# Reading a minibinder interface, one side chain at a time

Let us begin with a leucine. It sits in a loop between two helices of our target, the U11/U12 small nuclear ribonucleoprotein 25 kDa protein from Psyllidae, and on either side of it runs a surface rich in leucine, isoleucine and methionine. Facing that surface is a 67-residue minibinder, made of two helices joined by a loop.

Here is the target: MDEVCLQSSFNKNMKDLDQLLTETKEAIKNIRTQNTLSHLPQDVTVEEIKSEMELLHGQSIMCCIQADNKKFDIVISPKNTRVSDLKRTIERQITMQMKRKGLSKQISWRHVWKSYWLSFDGIKLTNEKSLLSELGIESQCEITFVKRLKDKVRIK

And here is the starting binder: SKKEKNEKKFKLTLPSLLKFAIEAYQGFVKLKREGKAGASAAEKELKKSRKEVKQMLKDALEAAAAN

Modelled complex:
């Protein structure tokens, strides 16, 4: 076995991999610029593409999350999804959307959940185990944040 | 209508193609970073992924041209 031959095979494989990387990157660019995909962000992630596919196939719904004067569209599956799952989805998708807008101040979701309830149709979503389907959450619904009331001074 | 049906099919195919291309790119980056480009099994998988991306892109472009 000739060590020069082994080194030559390794170098060829690295060149082939570099070519595949270049071709795949160019293919992504060409696909991404198609008119029907122009609504996707330039730095779209695999998770976001999966959400888009689930929306197109009717497997997920889009909800509008309104916080102060800001609106965020998120994608979530209505089946077997609990309020706790909704909270985690809000954290991931809103954090990403804010970073893309240059509003990259770090969000303390622990503080948010201690200070606010999610609200749908005027009802606070206080039970994290409740299913979204049982709450009547459907596509295009609006979910808001409602500030929790401060605790009263307690007599010990 | 036939035109509306073709446009629907094209929309569904393009997101799938984009997802596949991004996953393939990420896999190739990982293989380069780990220095496994010379492994026979990894090389076979890379060539398979490249072939599939080219075919899906060809199909998507043909569907777009039909409109």
């Amino acid at each position: 076995m000739d060590e020069v031959c082994l080194q030559s095979s390794f170098n060829k494989n690295m060149k082939d991999l570099d070519q595949l990387l270049t071709e795949t990157k160019e293919a992504i660019k060409n696909i991404r610029t198609q008119n029907t995909l122009s609504h996707l962000p330039q730095d779209v992630t695999v998770e976001e593409i999966k959400s888009e596919m689930e929306l197109l196939h009717g497997q997920s719904i889009m909800c509008c999350i309104q916080a102060d004067n800001k609106k965020f569209d998120i994608v979530i599956s209505p089946k077997n999804t609990r309020v706790s799952d909704l909270k985690r989805t809000i954290e991931r998708q809103i954090t990403m959307q804010m970073k893309r807008k240059g509003l990259s101040k770090q969000i303390s979701w622990r503080h948010v959940w201690k200070s606010y309830w999610l609200s749908f149709d005027g009802i606070k979503l206080t039970n994290e185990k409740s299913l979204l389907s049982e709450l009547g959450i459907e596509s295009q619904c609006e979910i808001t944040f409602v500030k929790r009331l401060k605790d009263k001074v307690r007599i010990k | 209508s036939k035109k509306e049906k073709n446009e629907k099919k094209f929309k569904l195919t393009l997101p799938s193609l984009l997802k596949f291309a991004i996953e393939a790119y990420q896999g190739f980056v990982k293989l380069k970073r780990e220095g496994k480009a010379g492994a026979s099994a990894a090389e076979k998988e890379l060539k398979k992924s490249r072939k599939e991306v080219k075919q899906m892109l060809k199909d998507a472009l043909e569907a777009a041209a039909a409109n």

Every structure and binding effect we discuss is a computed prediction, and none is an experimental measurement.

Our loop leucine is the target's Leu37. The binder's first helix passes over it and supplies most of the starting interface, while the second helix meets the target around its Leu20 and Glu23. A script picks each substitution and applies it to the best design so far, which we call the template.

## L57F

We start in the binder's second helix with L57F, which is predicted to leave the stability of the complex about unchanged. Leu57 only grazes the target's Ile31, whereas the phenylalanine rests against target Glu26 and Ala27. The larger side chain finds something to touch, but that brings no evident benefit, and we keep the starting template.

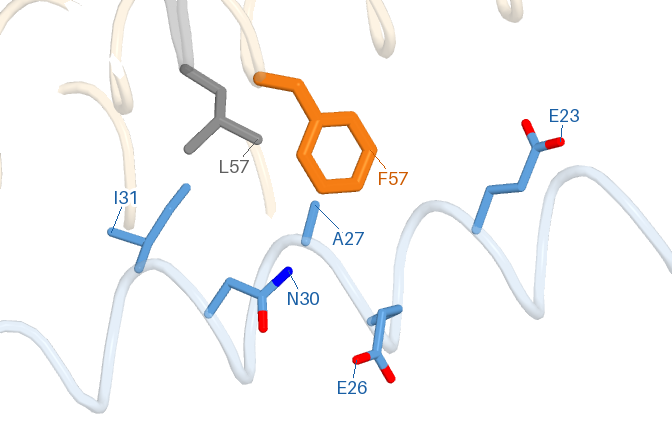
L57F, with the old side chain in gray, the new one in orange, and target residues Glu23, Glu26, Ala27, Asn30 and Ile31 in blue. The close-ups each come from a single predicted structure, whose polar contacts are dashed; the description keeps to bonds found in a majority of the models.

## L18F

In the first helix, L18F is predicted to destabilize the complex. Leu18 nestles among the target's Ile28, Ile31, Leu37 and Ile49, and with phenylalanine there the binder cannot be placed reliably. A reasonable inference is that this aliphatic hollow fits a leucine better than a broad, rigid ring. Leu18 stays.

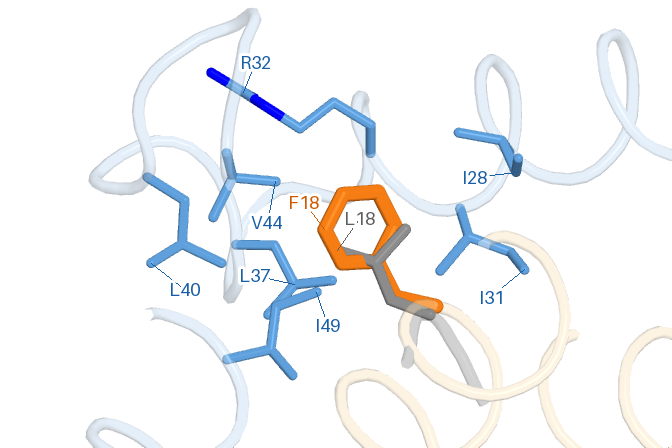
L18F laid onto the template's pose, among target residues including Ile28, Ile31, Leu37 and Ile49.

## K9E

Reversing a charge near the binder's amino terminus with K9E makes no appreciable difference to predicted stability. Neither lysine nor glutamate keeps up a contact with the target, which probably explains why the sign of the charge matters so little. The template is unchanged.

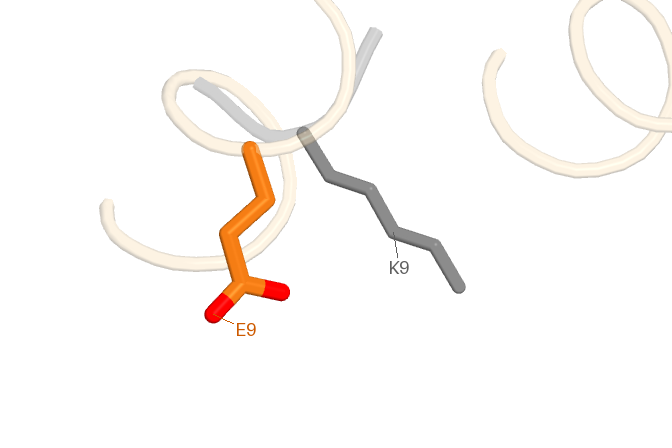
K9E, with no target residue near enough to be drawn.

## R50V

Back in the second helix, R50V is predicted to stabilize the complex greatly. Arg50 lies against target Leu20 and forms a salt bridge with Glu23. Valine gives up both and settles against target Thr24. Its neighbors adjust too: binder Glu43 and Lys47 take up contact with target Leu20, while binder Leu46 lets go of the target's Leu17 and Leu20.

How can losing a salt bridge help? An exposed ion pair competes with water and often contributes little, and a more compact residue may let this helix seat itself better. This design becomes the template.

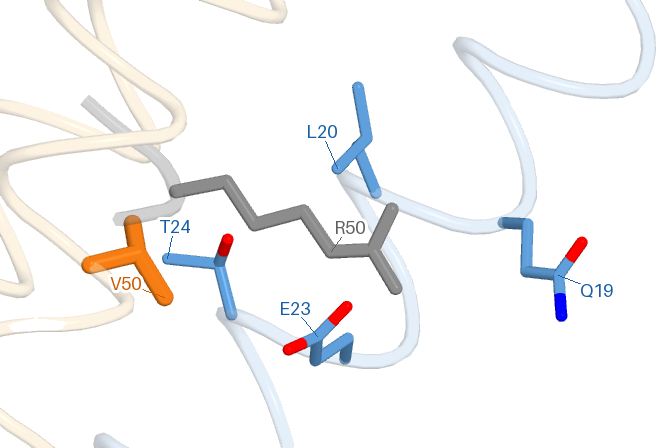
R50V beside target Gln19, Leu20, Glu23 and Thr24.

## F28Y

F28Y adds a hydroxyl to a ring in the first helix, and it is predicted to destabilize the complex severely. Phe28 lies against the target's Leu17, Leu20 and Leu21, while the tyrosine design yields no trustworthy binding arrangement. Those leucine side chains offer no hydrogen-bonding partner, so the cost may come from pushing a polar group among them. We keep phenylalanine.

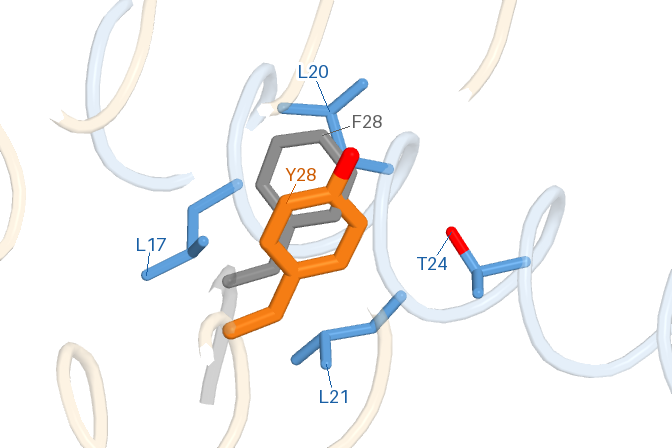
F28Y with target Leu17, Leu20, Leu21 and Thr24.

## F28V

At the same position, F28V is also predicted to destabilize the complex strongly. Where the ring covered the target's leucines, we now have no dependable structure to inspect. Valine is nonpolar, so hydrophobicity alone seems insufficient in this template. Its branching close to the backbone, which suits helices poorly, may play a part. Again the template stands.

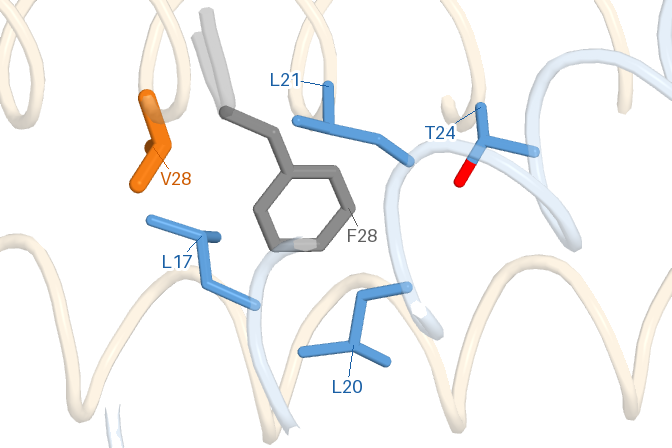
F28V superimposed on the template's pose, with target Leu17, Leu20, Leu21 and Thr24.

## A24Q

One turn back along the helix, A24Q is predicted to destabilize the complex by a wide margin. Ala24 just brushes target Thr24, and with glutamine the binder's placement becomes uncertain. A light contact need not mean spare room: there may be space here for a methyl group but none for a long polar side chain. Alanine is retained.

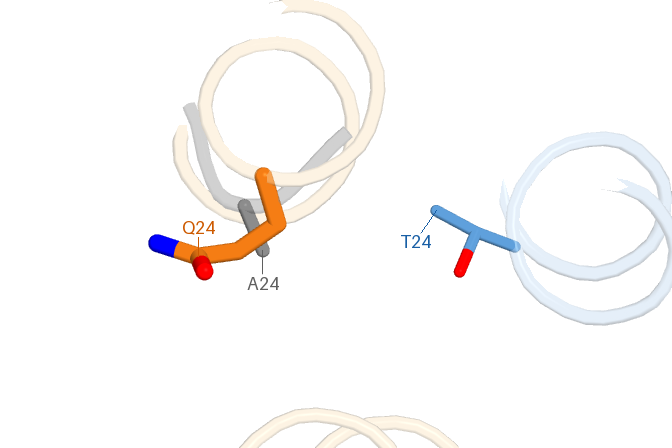
A24Q opposite target Thr24.

## L57F with Val50 in place

Applied to the template carrying Val50, L57F is predicted to stabilize the complex. Here Leu57 already rests on target Ile31, and the phenylalanine keeps that contact while spreading onto target Asn30 and Gln34.

Recall that in the starting binder this same ring met target Glu26 and Ala27, to no effect. R50V may have repositioned the second helix so that the ring reaches a more useful patch. The value of a substitution depends on its background, and our template is now R50V+L57F.

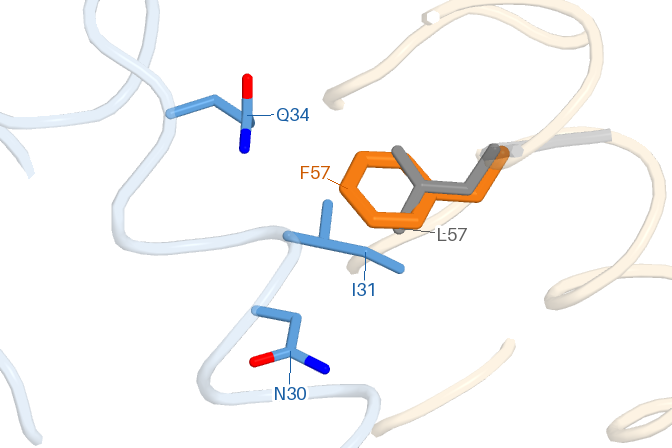
L57F with target Asn30, Ile31 and Gln34.

## L14R

For L14R, in the first helix, the prediction is a large destabilization. Leu14 leans on Gln34 and Leu37 in the target's loop, and the arginine design has no well-defined binding position. Presumably a long, charged side chain is a poor replacement for the nonpolar cover that leucine gives to Leu37. We leave the template alone.

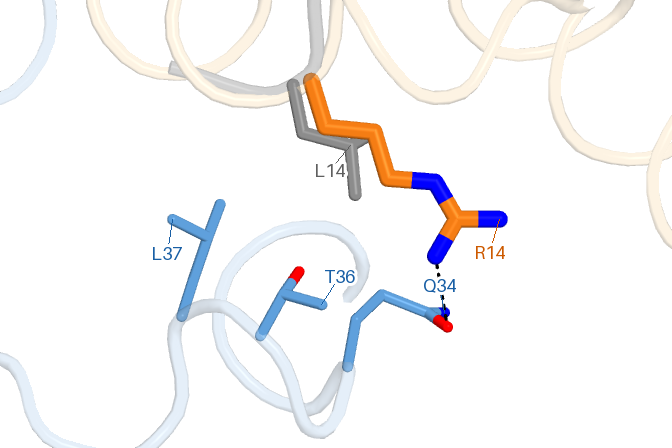
L14R next to target Gln34, Thr36 and Leu37.

## G38L

Moving to the binder's loop, G38L is predicted to destabilize the complex markedly. Gly38 hardly reaches target Asn13. The leucine variant makes a backbone hydrogen bond to that residue and touches target Leu17, but there are losses nearby: binder Lys32 parts from target Met14, and binder Ala37 from target Met14 and Leu17.

Glycine can adopt backbone angles that other residues resist, so replacing it may reshape the loop at its neighbors' expense. Gly38 remains.

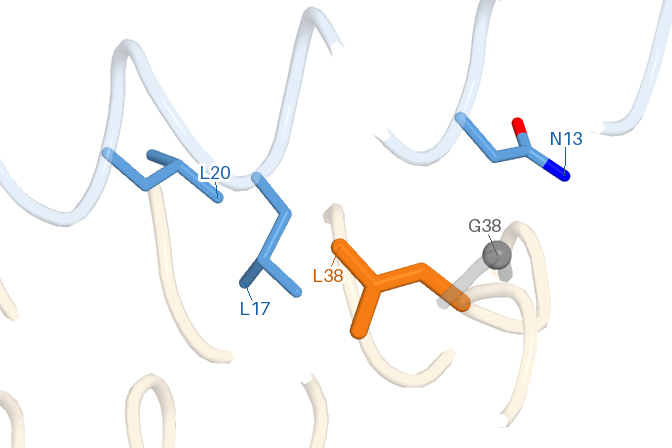
G38L with target Asn13, Leu17 and Leu20.

## V50H

Returning to position 50, V50H is predicted neither to stabilize nor to destabilize the complex appreciably. Histidine preserves the contact with target Thr24, and it both touches and hydrogen-bonds to Glu23. Elsewhere, binder Phe28 gains target Thr24, and binder Val29 and Lys32 gain target Leu21.

These additions bring no net advantage, so valine stays. Notice, though, that valine and histidine both reach Thr24 and are both shorter than arginine, which may be what this position rewards.

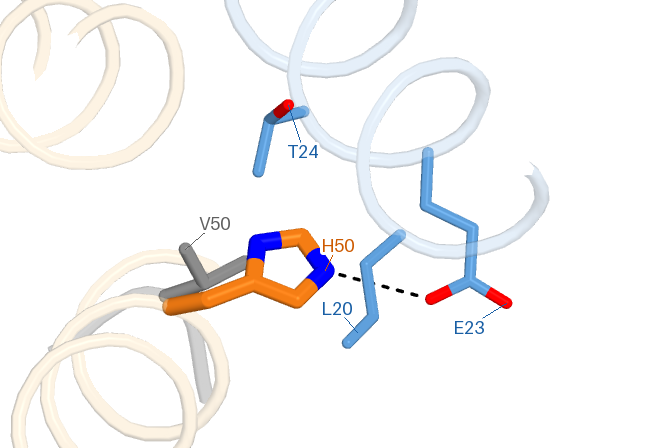
V50H beside target Leu20, Glu23 and Thr24.

## L17T

L17T, in the binder's first helix, is predicted to destabilize the complex sharply. The binder's Leu17 makes only glancing contact with target Ile31, yet the threonine design cannot be positioned with confidence. The contacts do not explain so large an effect. Perhaps leucine supports the binder's own fold, which the polar, less helix-friendly threonine would weaken. We hold on to leucine.

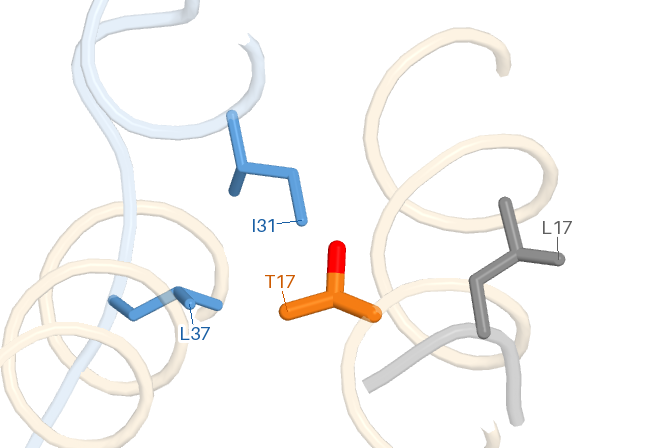
L17T near target Ile31 and Leu37.

## P15L

Two residues earlier, P15L is predicted to stabilize the complex substantially. Pro15 touches target Leu37 and Met53, and leucine keeps both while extending to Ile49 and Glu52. The start of the helix also engages: binder Lys8 lies against target Leu56 and hydrogen-bonds to its backbone, and binder Phe10 meets target Thr36.

Two effects plausibly combine. Leucine fills more of a largely hydrophobic surface, and it supplies the backbone amide hydrogen that proline lacks, allowing a more regular helix. This design cannot separate the two. We carry it forward as the template.

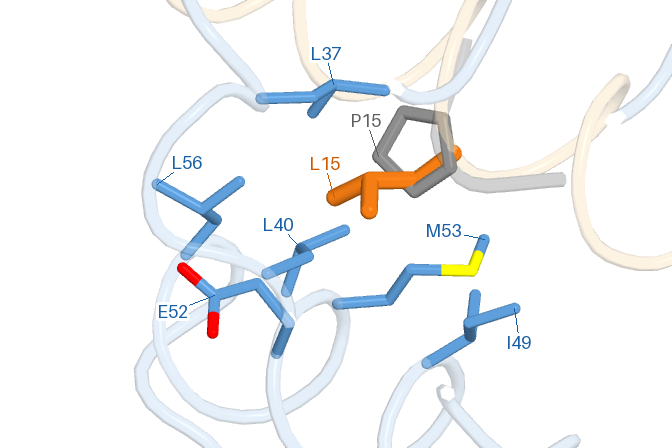
P15L among target Leu37, Leu40, Ile49, Glu52, Met53 and Leu56.

## F28A

On this template, F28A leaves the predicted stability about where it was. Alanine still touches target Leu20 and Leu21 but loses target Leu17, which binder Leu31 picks up. Meanwhile binder Leu46 replaces Glu43 against target Leu20.

So the ring is dispensable here, and we should hesitate to blame valine's earlier result on size. Alanine is nonpolar and favors helices, which may spare it the problems of tyrosine and valine. However, the template has since gained Leu15 and Phe57 and may simply be more forgiving. With no gain from the change, Phe28 is kept.

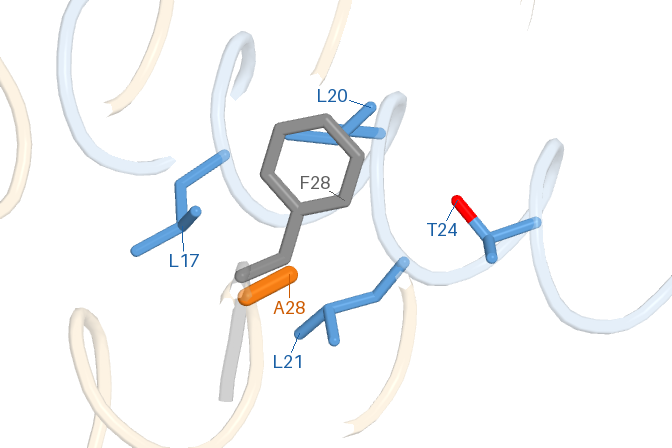
F28A with target Leu17, Leu20, Leu21 and Thr24.

## K54I

In the second helix, K54I is predicted to be roughly neutral for the complex. Lys54 forms a salt bridge with target Glu23, and isoleucine exchanges it for nonpolar contact with target Ala27. Either the two interactions are of similar worth or neither matters much. The template keeps its lysine.

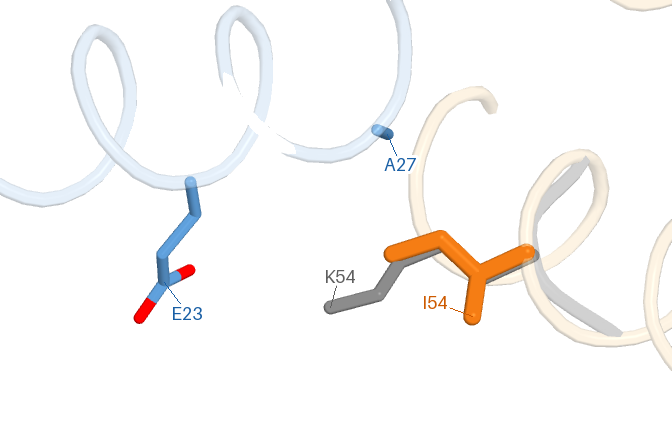
K54I beside target Glu23 and Ala27.

## L12M

With L12M, early in the first helix, the complex is predicted to be about as stable as before. Leucine and methionine both lie against the target's Met53, Leu56 and His57. They are nonpolar and similar in volume, and this patch appears to accept either. Leu12 stays.

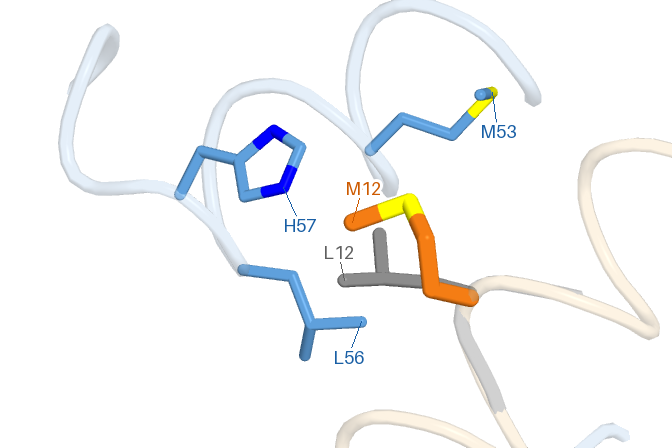
L12M against target Met53, Leu56 and His57.

## S16L

One turn along, S16L produces no meaningful shift in predicted stability. Serine only skims target Met53, and leucine does no more despite its size. Extra hydrophobic surface probably earns little unless it points into the target. We do not adopt it.

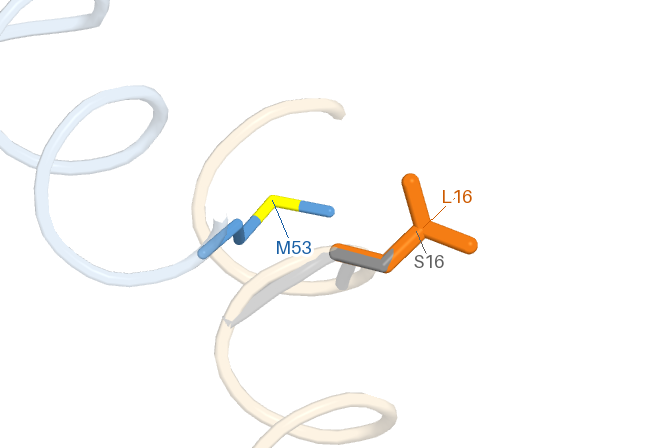
S16L near target Met53.

## E23Q

E23Q removes a charge from the binder's first helix and is predicted to leave the complex essentially as stable as the template. Glutamate and glutamine alike scarcely touch target Val46, suggesting that this charge matters little at the edge of the interface. The template is retained.

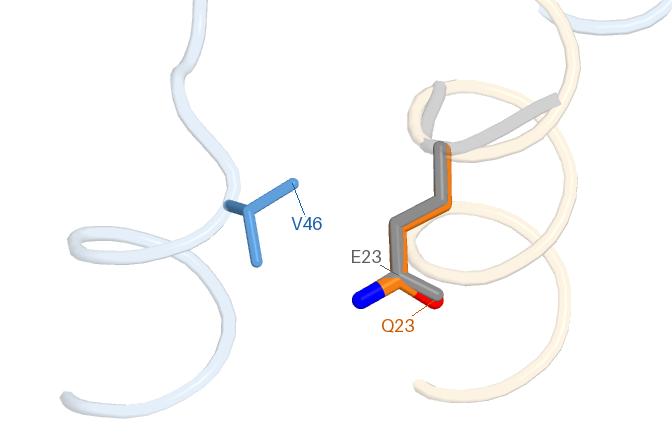
E23Q near target Val46.

## The resulting design

The best design overall is P15L+R50V+L57F. It is predicted to form a far more stable complex than the starting binder, and its interface is modelled with confidence.

Here is its sequence: SKKEKNEKKFKLTLLSLLKFAIEAYQGFVKLKREGKAGASAAEKELKKSVKEVKQMFKDALEAAAAN

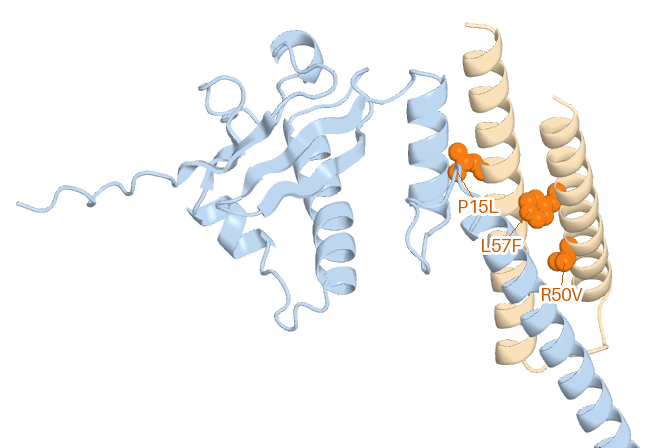
The whole final complex, with the target in pale blue, the binder in pale orange and the side chains that differ from the start as orange spheres.

## What this target wants from a binder

The predictions favor a long helix with a continuous nonpolar face. At its center, binder Leu14, Leu15 and Leu18 cover the target's loop at Leu37 and the flanking Ile28, Ile31, Ile49 and Met53. Leucine is preferred over arginine at 14, proline at 15 and phenylalanine at 18. Toward one end, binder position 12 accepts leucine or methionine. Toward the other, binder Ile22, Tyr25 and Phe28 continue the stripe, and Lys32 pairs with target Asp18, although of these only position 28 is varied here. Phenylalanine serves there, as does alanine in the final background, while tyrosine and valine are disfavored in an earlier one.

On the second helix, the predictions favor valine or histidine at 50, against target Thr24, and, once Val50 is present, phenylalanine at 57, against target Asn30, Ile31 and Gln34. Neither salt bridge to target Glu23 appears essential.

They also argue against enlarging binder Ala24 or Gly38, or exchanging binder Leu17 for threonine, however slight those residues' contacts look. The changes at binder positions 9, 16, 23 and 54 make little difference. What the models reward is well-fitted, mostly nonpolar packing, with small residues kept where space or backbone shape seems to call for them.